The target is a DinB-like domain-containing protein from Actinomycetota.

Target sequence: MTIEFPAPTTPAADQAEVFVRYLDYYRETLLSKVAALPAAELRASRLPSGWTPLELVKHLRHVERRWIEWGFQGAPVDDPWADRRDDRWHVGPAESLEQLTAELRAQGEHTTAVARGTALDAIGRPGPRWDGADPASLERILFHLLQEYARHTGHIDIVAELTGGPTGE

Starting nanobody, numbered sequentially along the chain: EVQLQASGGGLVQPGGSLRLSCAASGIILFDYIMSWYRQAPGKQREVVATIPSESSKKYQDSVEGRFTISRDMAKNTVYLQMNSLKPEDTAVYFCNAEGESFFDDQYWGQGTQVTVSS

Structure prediction before any mutation:
């Protein structure tokens, strides 16, 4: 699936729609680039830090889940750190790219519904995500998600270049 | 800029207790996954306890039930309460802050020596 880059000159109805368009763009761009990698690259790392493309996809779903459901909405979330094991990112052997892609897209739909249905300056509900800190506004959470996606899409671009896969063409 | 100041180490008899503290400046603990690591002579550094959030604490099998990791957001400080200490716990202990977003956001404190001997 290809989504047009939401250039600054493209009209948007409001700031919430700007966030939604950028997040949609980056989710789909990241997923497309990961899907284009050779299969052997999905569970391998080209870096001393050891992260893999599948781990990055799983991580991004859980970042959204921790900040939107668990944080902003104050909803109970099972195993909110399921993207980690033994102090590193983790993907189990049974978790396929297809499954992780579907989960990230479903999370994206949920985040979009929250962003479209809530004022950007709304403050998150109290809950255990905050550990006694003041809840953040929806706008600050969406900005945090955007920077996560932008940065990690750049990490995938480097992997794609190293493997001879598709780059930003 | 970012500083993690670990303290509270010392010499203690087997069965004794120590409380390590890691005071952070230049970061806000909420934004980081905090851990305690240790390194015994001749061994690799290993994670002892991790606190991504107050409700999600994880421990190395050998210390579970004896050690408790906690944090105080108002003081920007992470603690490791070490009870029922054994000679095997002798090591230099380090605190670590790891950003949720990736590996270039990792900070290490200076070590504090813990020695458990009769």
């Amino acid at each position: 699936m290809t989504i047009e880059f939401p250039a600054p000159t493209t009209p948007a109805a409001d700031q919430a729609e700007v966030f939604v368009r950028y997040l949609d763009y980056y989710r789909e761009t990241l997923l497309s680039k990961v899907a284009a990698l050779p299969a052997a690259e999905l569970r391998a790392s080209r870096l001393p830090s050891g992260w893999t493309p599948l781990e990055l996809v799983k991580h991004l779903r859980h970042v959204e889940r921790r900040w939107i459901e668990w944080g902003f909405q104050g909803a109970p979330v099972d195993d909110p750190w399921a993207d980690r094991r033994d102090d590193r990112w983790h993907v189990g052997p049974a978790e396929s790219l297809e499954q992780l892609t579907a989960e990230l897209r479903a999370q994206g739909e949920h985040t979009t519904a929250v962003a479209r249905g809530t004022a950007l300056d709304a403050i998150g509900r109290p809950g255990p995500r905050w550990d006694g800190a003041d809840p953040a506004s929806l706008e600050r959470i969406l900005f945090h998600l955007l920077q996560e996606y932008a940065r990690h899409t750049g990490h995938i671009d480097i992997v794609a270049e190293l493997t001879g896969g598709p780059t930003g063409e | 800029e970012v500083q993690l100041q670990a303290s509270g180490g010392g010499l203690v008899q087997p069965g004794g207790s120590l409380r390590l503290s890691c005071a952070a400046s230049g970061i806000i603990l909420f934004d980081y996954i905090m851990s305690w690591y240790r390194q015994a002579p001749g061994k690799q550094r290993e994670v002892v306890a991790t606190i991504p959030s107050e409700s999600s604490k994880k421990y190395q099998d050998s210390v579970e039930g004896r050690f408790t990791i906690s944090r105080d957001m108002a003081k920007n400080t992470v603690y490791l309460q070490m009870n029922s200490l054994k000679p095997e716990d002798t090591a230099v202990y380090f605190c670590n802050a790891e950003g949720e977003s990736f590996f270039d956001d990792q900070y290490w404190g200076q070590g504090t020596q813990v020695t458990v001997s009769s």

All structures and binding changes here are a computational model's predictions, not observations.

## Candidate 1

The binder takes F30I+E54K+G99S+F103L. In CDR1, F30 rests against target W67, R129 and W130, while the backbone of E54 in CDR2 hydrogen-bonds to target D131. In CDR3, G99 has no stable partner and F103 lies against target L47, S49 and W51.

Computationally, this binder compares unfavorably with the running best, the starting design. It cannot be placed reliably on the target. Losing two aromatic rings may matter, but no single substitution can be blamed.

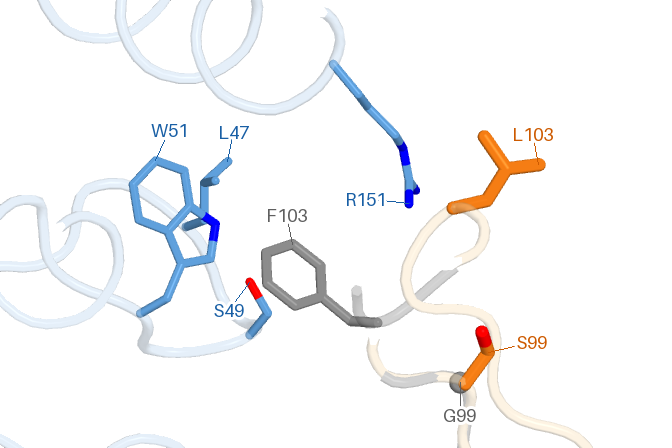
F103L and G99S are overlaid on the earlier pose near target L47, S49, W51 and R151, with old side chains gray, new ones orange and target residues blue. Throughout, dashed lines are the polar contacts of just the one model drawn; the description keeps to bonds found in a majority of the models.

## Candidate 2

F30S alone replaces the CDR1 ring that meets target W67, R129 and W130 with a small polar group.

With F30S, the binder is predicted to grip the target worse. No dependable pose emerges, which suggests that the starting design relies on this ring's packing.

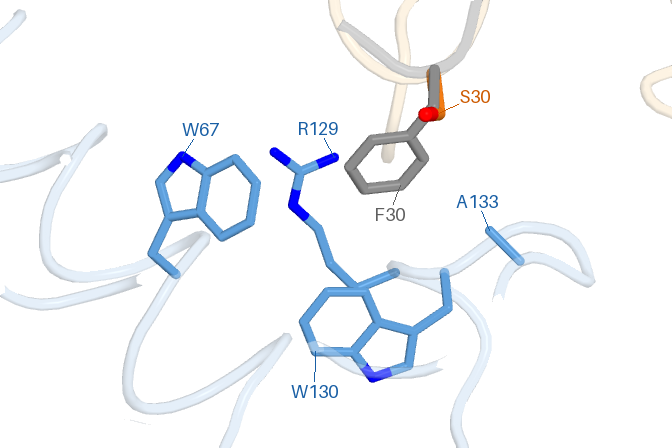
F30S is overlaid on the earlier pose beside target W67, R129, W130 and A133.

## Candidate 3

E100G removes a CDR3 side chain that forms a salt bridge with target R66, hydrogen-bonds to W67 and touches V63, though it also sits near the target's acidic E148. Its backbone bonds to target H59.

The predicted binding call for E100G is a loss, and the binder's position becomes uncertain. Glycine cannot supply the side-chain interactions and may also loosen the loop.

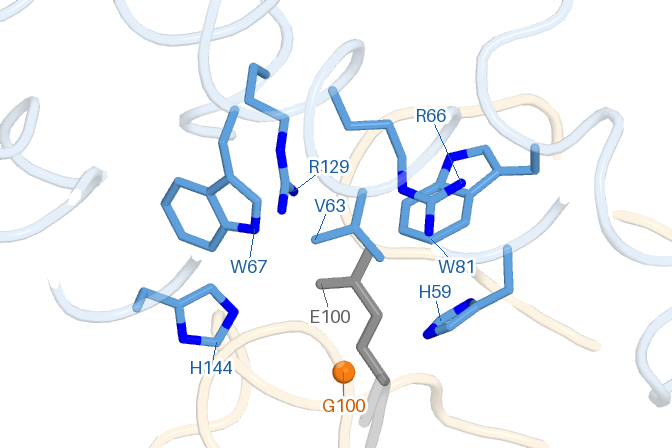
E100G is overlaid on the earlier pose among target H59, V63, R66 and W67.

## Candidate 4

E54H+S55M+E100Y changes two CDR2 residues and the glutamate paired with target R66. Binder E54 bonds to target D131 through its backbone, and S55 only grazes target W70 and D131.

Computationally, this combination binds less favorably than the running best, with no trustworthy pose. Tyrosine cannot keep the salt bridge, a plausible cost, although the CDR2 substitutions could also contribute.

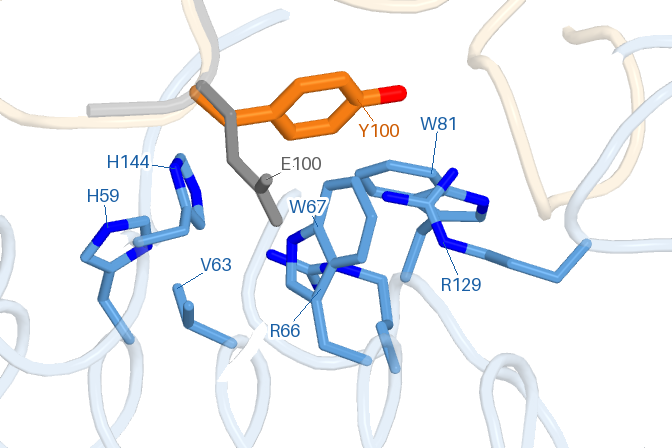
E100Y is overlaid on the earlier pose near target V63, R66, W67 and H144.

## Candidate 5

S53G removes the side chain of a CDR2 serine that hydrogen-bonds to target W81.

With S53G, the modelled grip is about the same, and the substitution is not kept. G53 just brushes target D131, and binder S56 now bonds to W81, perhaps compensating. Binder S101 also loses its bond to target R151.

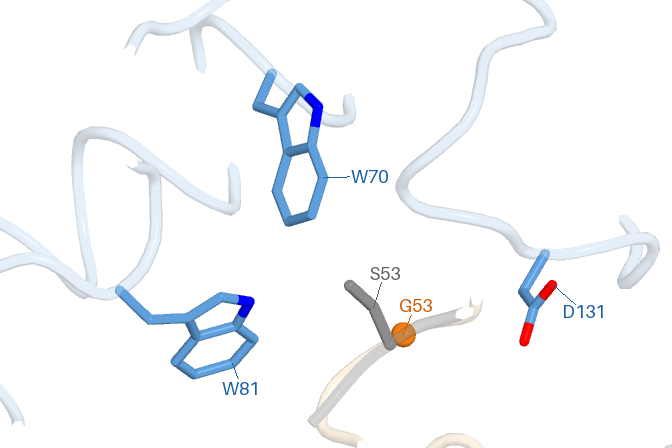
S53G is shown with target W70, W81 and D131.

## Candidate 6

The substitutions are S35G+E100D+F102I. Binder S35, in CDR1, hydrogen-bonds to target D87. In CDR3, E100 pairs with target R66, and F102 lies against target W51 and W89.

The computed call is a loss, and the complex is poorly defined. Aspartate keeps the charge at position 100 but may be too short, a possibility that the other two substitutions leave unresolved.

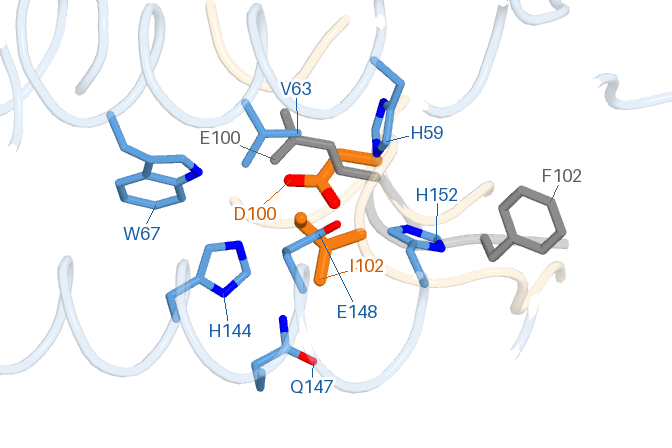
E100D and F102I are overlaid on the earlier pose near target H59, W67, H144 and E148.

## Candidate 7

E100R reverses the charge of the binder residue that bridges to target R66 and lies close to target E148.

Computationally, the binder carrying E100R binds less favorably than the running best, and its placement is unreliable. Together with the glycine result, this suggests that the acid's interactions with target R66 and W67 outweigh any repulsion from E148.

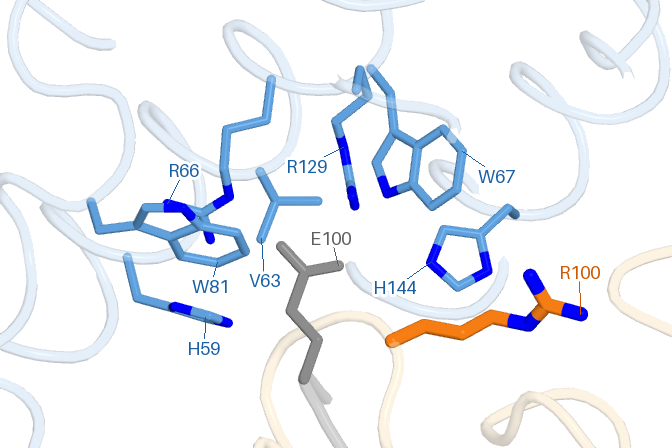
E100R is shown among target V63, R66, W67, R129 and H144.

## Candidate 8

S53D puts a carboxylate in place of the CDR2 serine bonded to target W81.

With S53D, the binder is predicted to grip better and becomes the running best. D53 keeps the W81 hydrogen bond and adds packing against target W70. Framework M73 meets target D131, while binder E54 trades its backbone bond to D131 for a like-charge approach, and S101 lets go of target R151.

Since glycine here made little difference, the benefit probably comes from what aspartate adds: more contact surface and a good acceptor for a tryptophan NH.

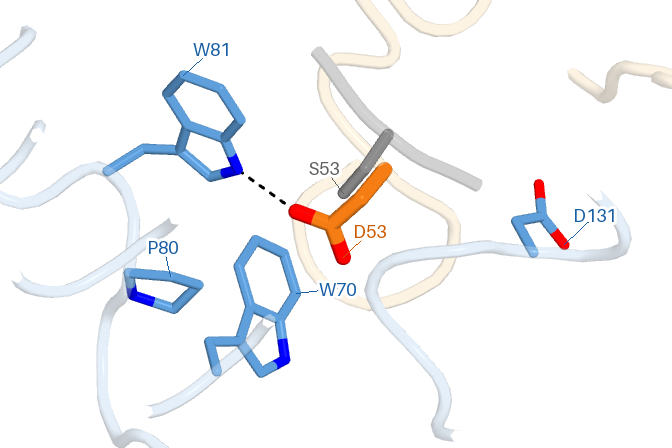
S53D is shown beside target W70, P80, W81 and D131.

## Candidate 9

P52M+E54K+S101D+F103L spans CDR2 and CDR3. Binder P52 rests on target W81, and E54 sits near the similarly charged target D131. Binder S101 now hydrogen-bonds to target H152, while F103 contacts target W51, R151, H152 and H155.

The predicted call is a gain, and all four substitutions carry forward. M52 stays on W81, and K54 lies against D131. D101 keeps the H152 bond, touches target W89 and forms a salt bridge with R151, despite nearby target E148. L103 retains W51, H155 and a backbone bond to R151. Binder E100 also picks up a salt bridge with target R129.

Better charge matching is a likely reason, though no substitution is isolated. E54K and F103L also appeared in candidate 1, so a losing combination need not rule out its members.

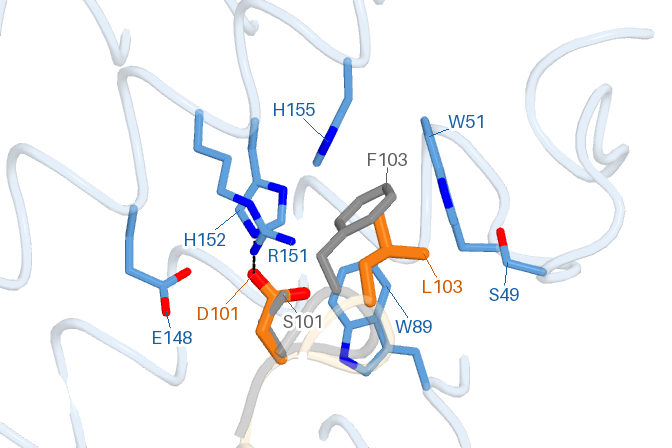
F103L and S101D are shown with target W51, W89, R151, H152 and H155.

## Candidate 10

The binder takes F30A+E100T+F102Y+D104P. F30 covers target W67, R129, W130 and A133. In CDR3, E100 bridges to target R66 and R129, F102 touches target S49, R88 and W89, and D104 pairs with target R151.

Computationally, this binder compares very unfavorably with the running best. A30 keeps only a backbone bond to R129, T100 only packing on target W81, and P104 no lasting contact. Y102 moves to target Q147, and binder D101 leaves R151 and H152 for target H59 and H144. Removing two acids probably helps dislodge CDR3 from its arginine partners.

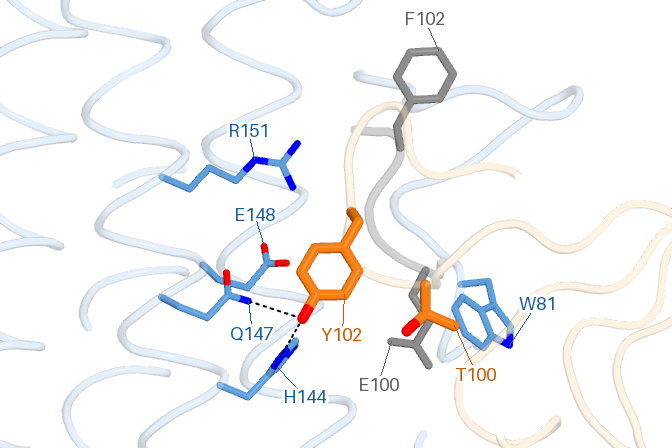
F102Y and E100T are shown near target W81, H144, Q147 and R151, with the old binder overlaid on the new pose.

## Candidate 11

F102E swaps an acid for the CDR3 ring lying against target S49, R88 and W89.

With F102E, the predicted grip is about the same, so the running best stands. E102 still touches R88 and W89, adding a salt bridge to the former and a hydrogen bond to the latter's backbone. Binder E100 loses its bridge to target R129. The new polar contacts may roughly offset what is given up.

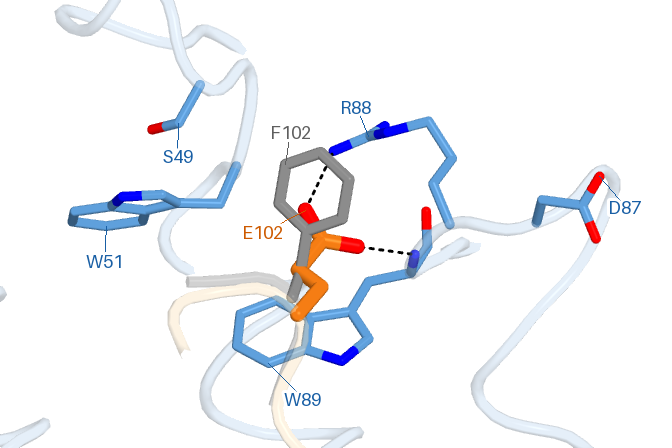
F102E is shown beside target S49, W51, R88 and W89.

## Candidate 12

M52W+E100W+D101Y introduces three aromatic side chains. Binder M52 rests on target W81, E100 pairs with target R66 and R129, and D101 engages target R151, H152 and W89.

The computed call is a large loss, with no credible pose. Replacing both acids with bulky rings probably breaks the charge pairing and crowds CDR3, while the share due to M52W is unknown.

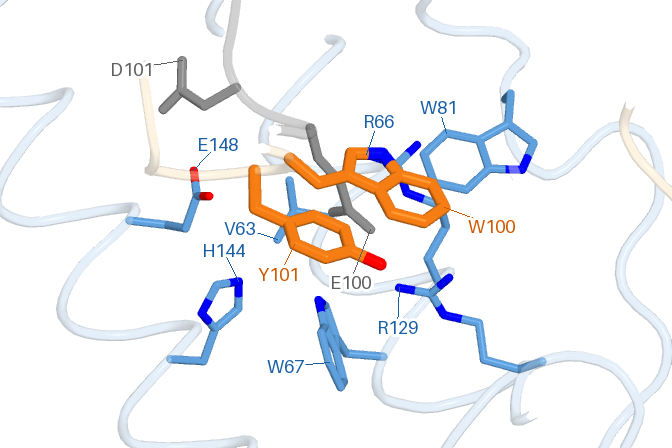
E100W and D101Y are overlaid on the earlier pose near target R66, W67, R129 and E148.

## Candidate 13

S56G+D101Y+F102T alters a CDR2 serine that skims target P80 and W81, the aspartate held by target R151 and H152, and the ring beside target R88 and W89.

Computationally, this binder binds far less favorably than the running best. G56 still skims W81, Y101 turns to target H144, and T102 scarcely reaches R151. Binder L103 loses its backbone bond to R151. Hydrogen bonds from binder S35 and Y37 to target D87 return, but apparently do not compensate. Both candidates with D101Y fare badly, pointing to the aspartate's value without isolating it.

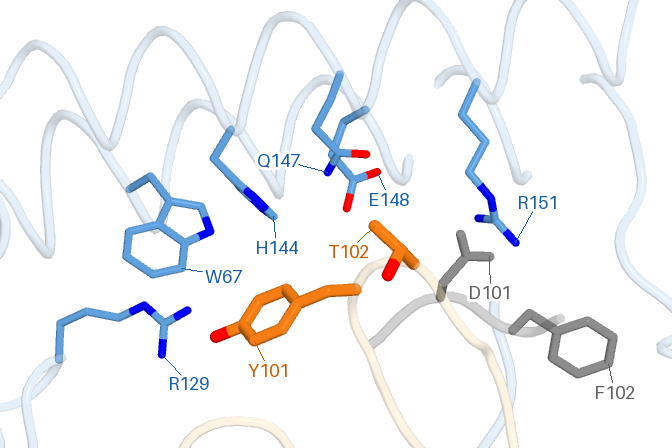
D101Y and F102T are shown near target H144, Q147, E148 and R151, with the old binder overlaid on the new pose.

## Candidate 14

M52Y places a ring where the CDR2 methionine meets target W81.

With M52Y, the binder is expected to grip about as well as before, and methionine stays. Y52 packs against the same tryptophan without finding another partner, so the extra aromatic surface seems to add little.

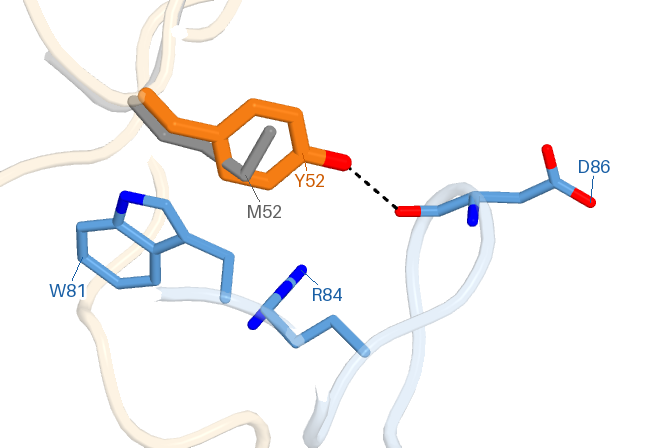
M52Y is shown with target W81, R84 and D86.

## Candidate 15

D104E lengthens the CDR3 acid paired with target R151.

The predicted call for D104E is no change, and it is not retained. E104 preserves the salt bridge and comes near the target's acidic E148. Either length appears able to reach the arginine.

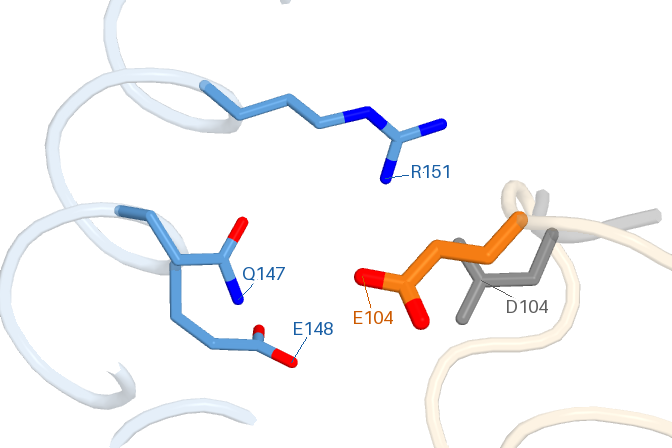
D104E is shown beside target Q147, E148 and R151.

## Candidate 16

The substitutions are I28K+F30S+F102E. In CDR1, I28 has no regular target contact, while F30 covers target W67, R129, W130 and A133. Binder F102 lies against target S49, R88 and W89.

Computationally, this binder compares favorably with the running best and replaces it. K28 also finds no stable partner, and the S30 backbone bonds to R129. E102 bridges to R88 and bonds to the W89 backbone, though it lies near target E55. Binder E100 gives up R129 but packs against target V63 and W67 and hydrogen-bonds to H144.

F102E alone made little difference, so the gain probably involves the CDR1 substitutions. F30S hurt the starting design, but the remodelled interface may no longer need the ring, whose removal could let E100 settle against W67. The contacts reveal no role for K28.

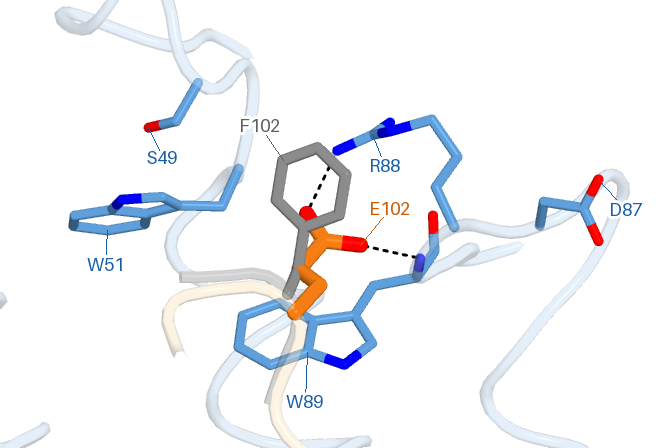
F102E is shown with target S49, W51, D87, R88 and W89.

## Candidate 17

The binder takes D53K+S56D+D101S+L103E. In CDR2, D53 engages target W70 and W81, and S56 lightly touches target P80 and W81. In CDR3, D101 pairs with target R151 and bonds to H152, while L103 packs against target W51 and W89.

With these substitutions, the predicted grip is far worse, and no reliable pose remains. Losing both aspartates and putting a charge against the tryptophans are all plausible costs, but they cannot be separated.

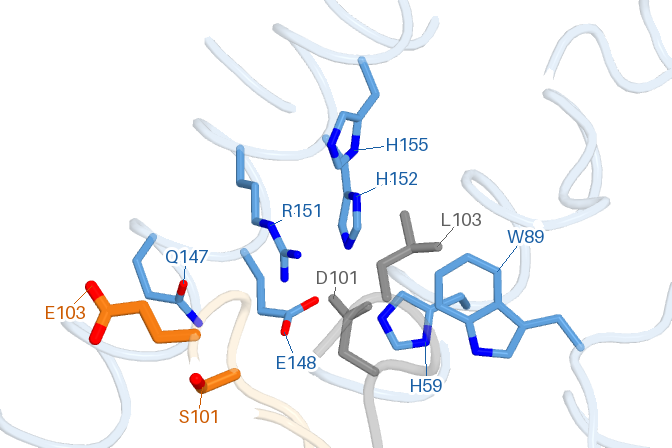
D101S and L103E are overlaid on the earlier pose near target W89, E148, R151 and H152.

## Candidate 18

D31N+S56W+G99R+L103M touches all three binding loops. Binder D31 grazes target W67 and R129, S56 grazes target P80 and W81, and G99 has no settled partner. L103 packs against target W51 and W89, with a backbone bond to R151.

The computed call is a loss, and the pose shifts. W56 spreads across target W70, D79, P80 and W81, while N31 and R99 make no lasting contacts. M103 keeps both tryptophans but not the R151 bond. Binder S35 and Y37 regain target D87, yet D53 leaves W70, K54 loses its packing on target D131, and S30 releases R129. The new tryptophan may displace contacts more useful than those it adds.

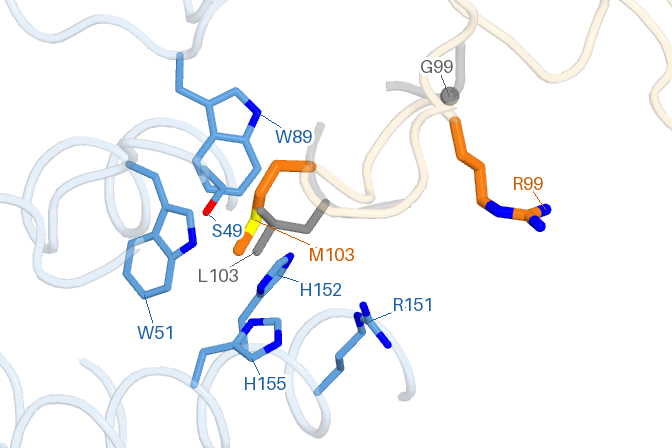
L103M and G99R are shown near target W51, W89, R151 and H155.

## What the predictions favor

The overall best is candidate 16, carrying I28K+F30S+P52M+S53D+E54K+S101D+F102E+F103L. It is predicted to bind far better than the starting design, with moderate confidence in the modelled interface.

Final sequence: EVQLQASGGGLVQPGGSLRLSCAASGIKLSDYIMSWYRQAPGKQREVVATIMDKSSKKYQDSVEGRFTISRDMAKNTVYLQMNSLKPEDTAVYFCNAEGEDELDDQYWGQGTQVTVSS

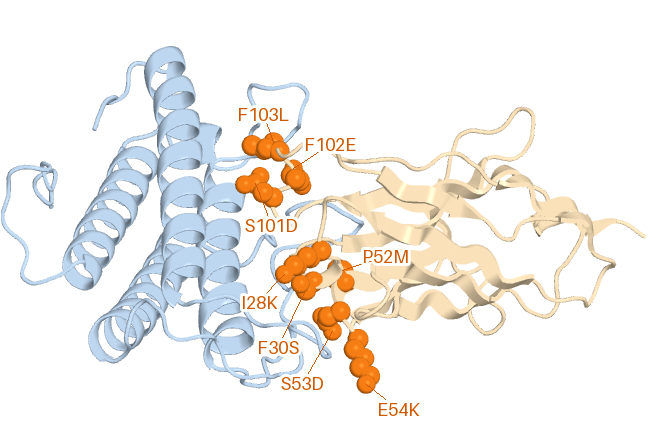
The final complex shows the target in pale blue and the binder in pale orange, with side chains that differ from the start as orange spheres.

The predictions favor an acidic CDR3 facing the target's arginines. Binder E98 pairs with target R84, E100 with R66, E102 with R88, and D101 and D104 with R151. Glutamate at 100 has the firmest support, since every candidate replacing it does worse. Position 104 accepts either acid, and 102 accepts phenylalanine or glutamate.

The target's tryptophans suit a mix of packing and hydrogen bonding. The favored binder has aspartate at 53 for target W70 and W81, methionine or tyrosine at 52 alongside I33 for W81, and leucine at 103 for W51 and W89. Target D131 is met by positive charge from binder K54 and framework R71, with M73 packing beside them.

The predictions argue against removing the acids at 100 and 101 or swapping them for bulky rings. They also caution against shrinking binder F30 in the starting design, as serine there is favored only alongside other substitutions. Added contact, whether from a tryptophan at 56 or renewed bonds to target D87, does not appear worth disturbing the CDR2 and CDR3 anchors.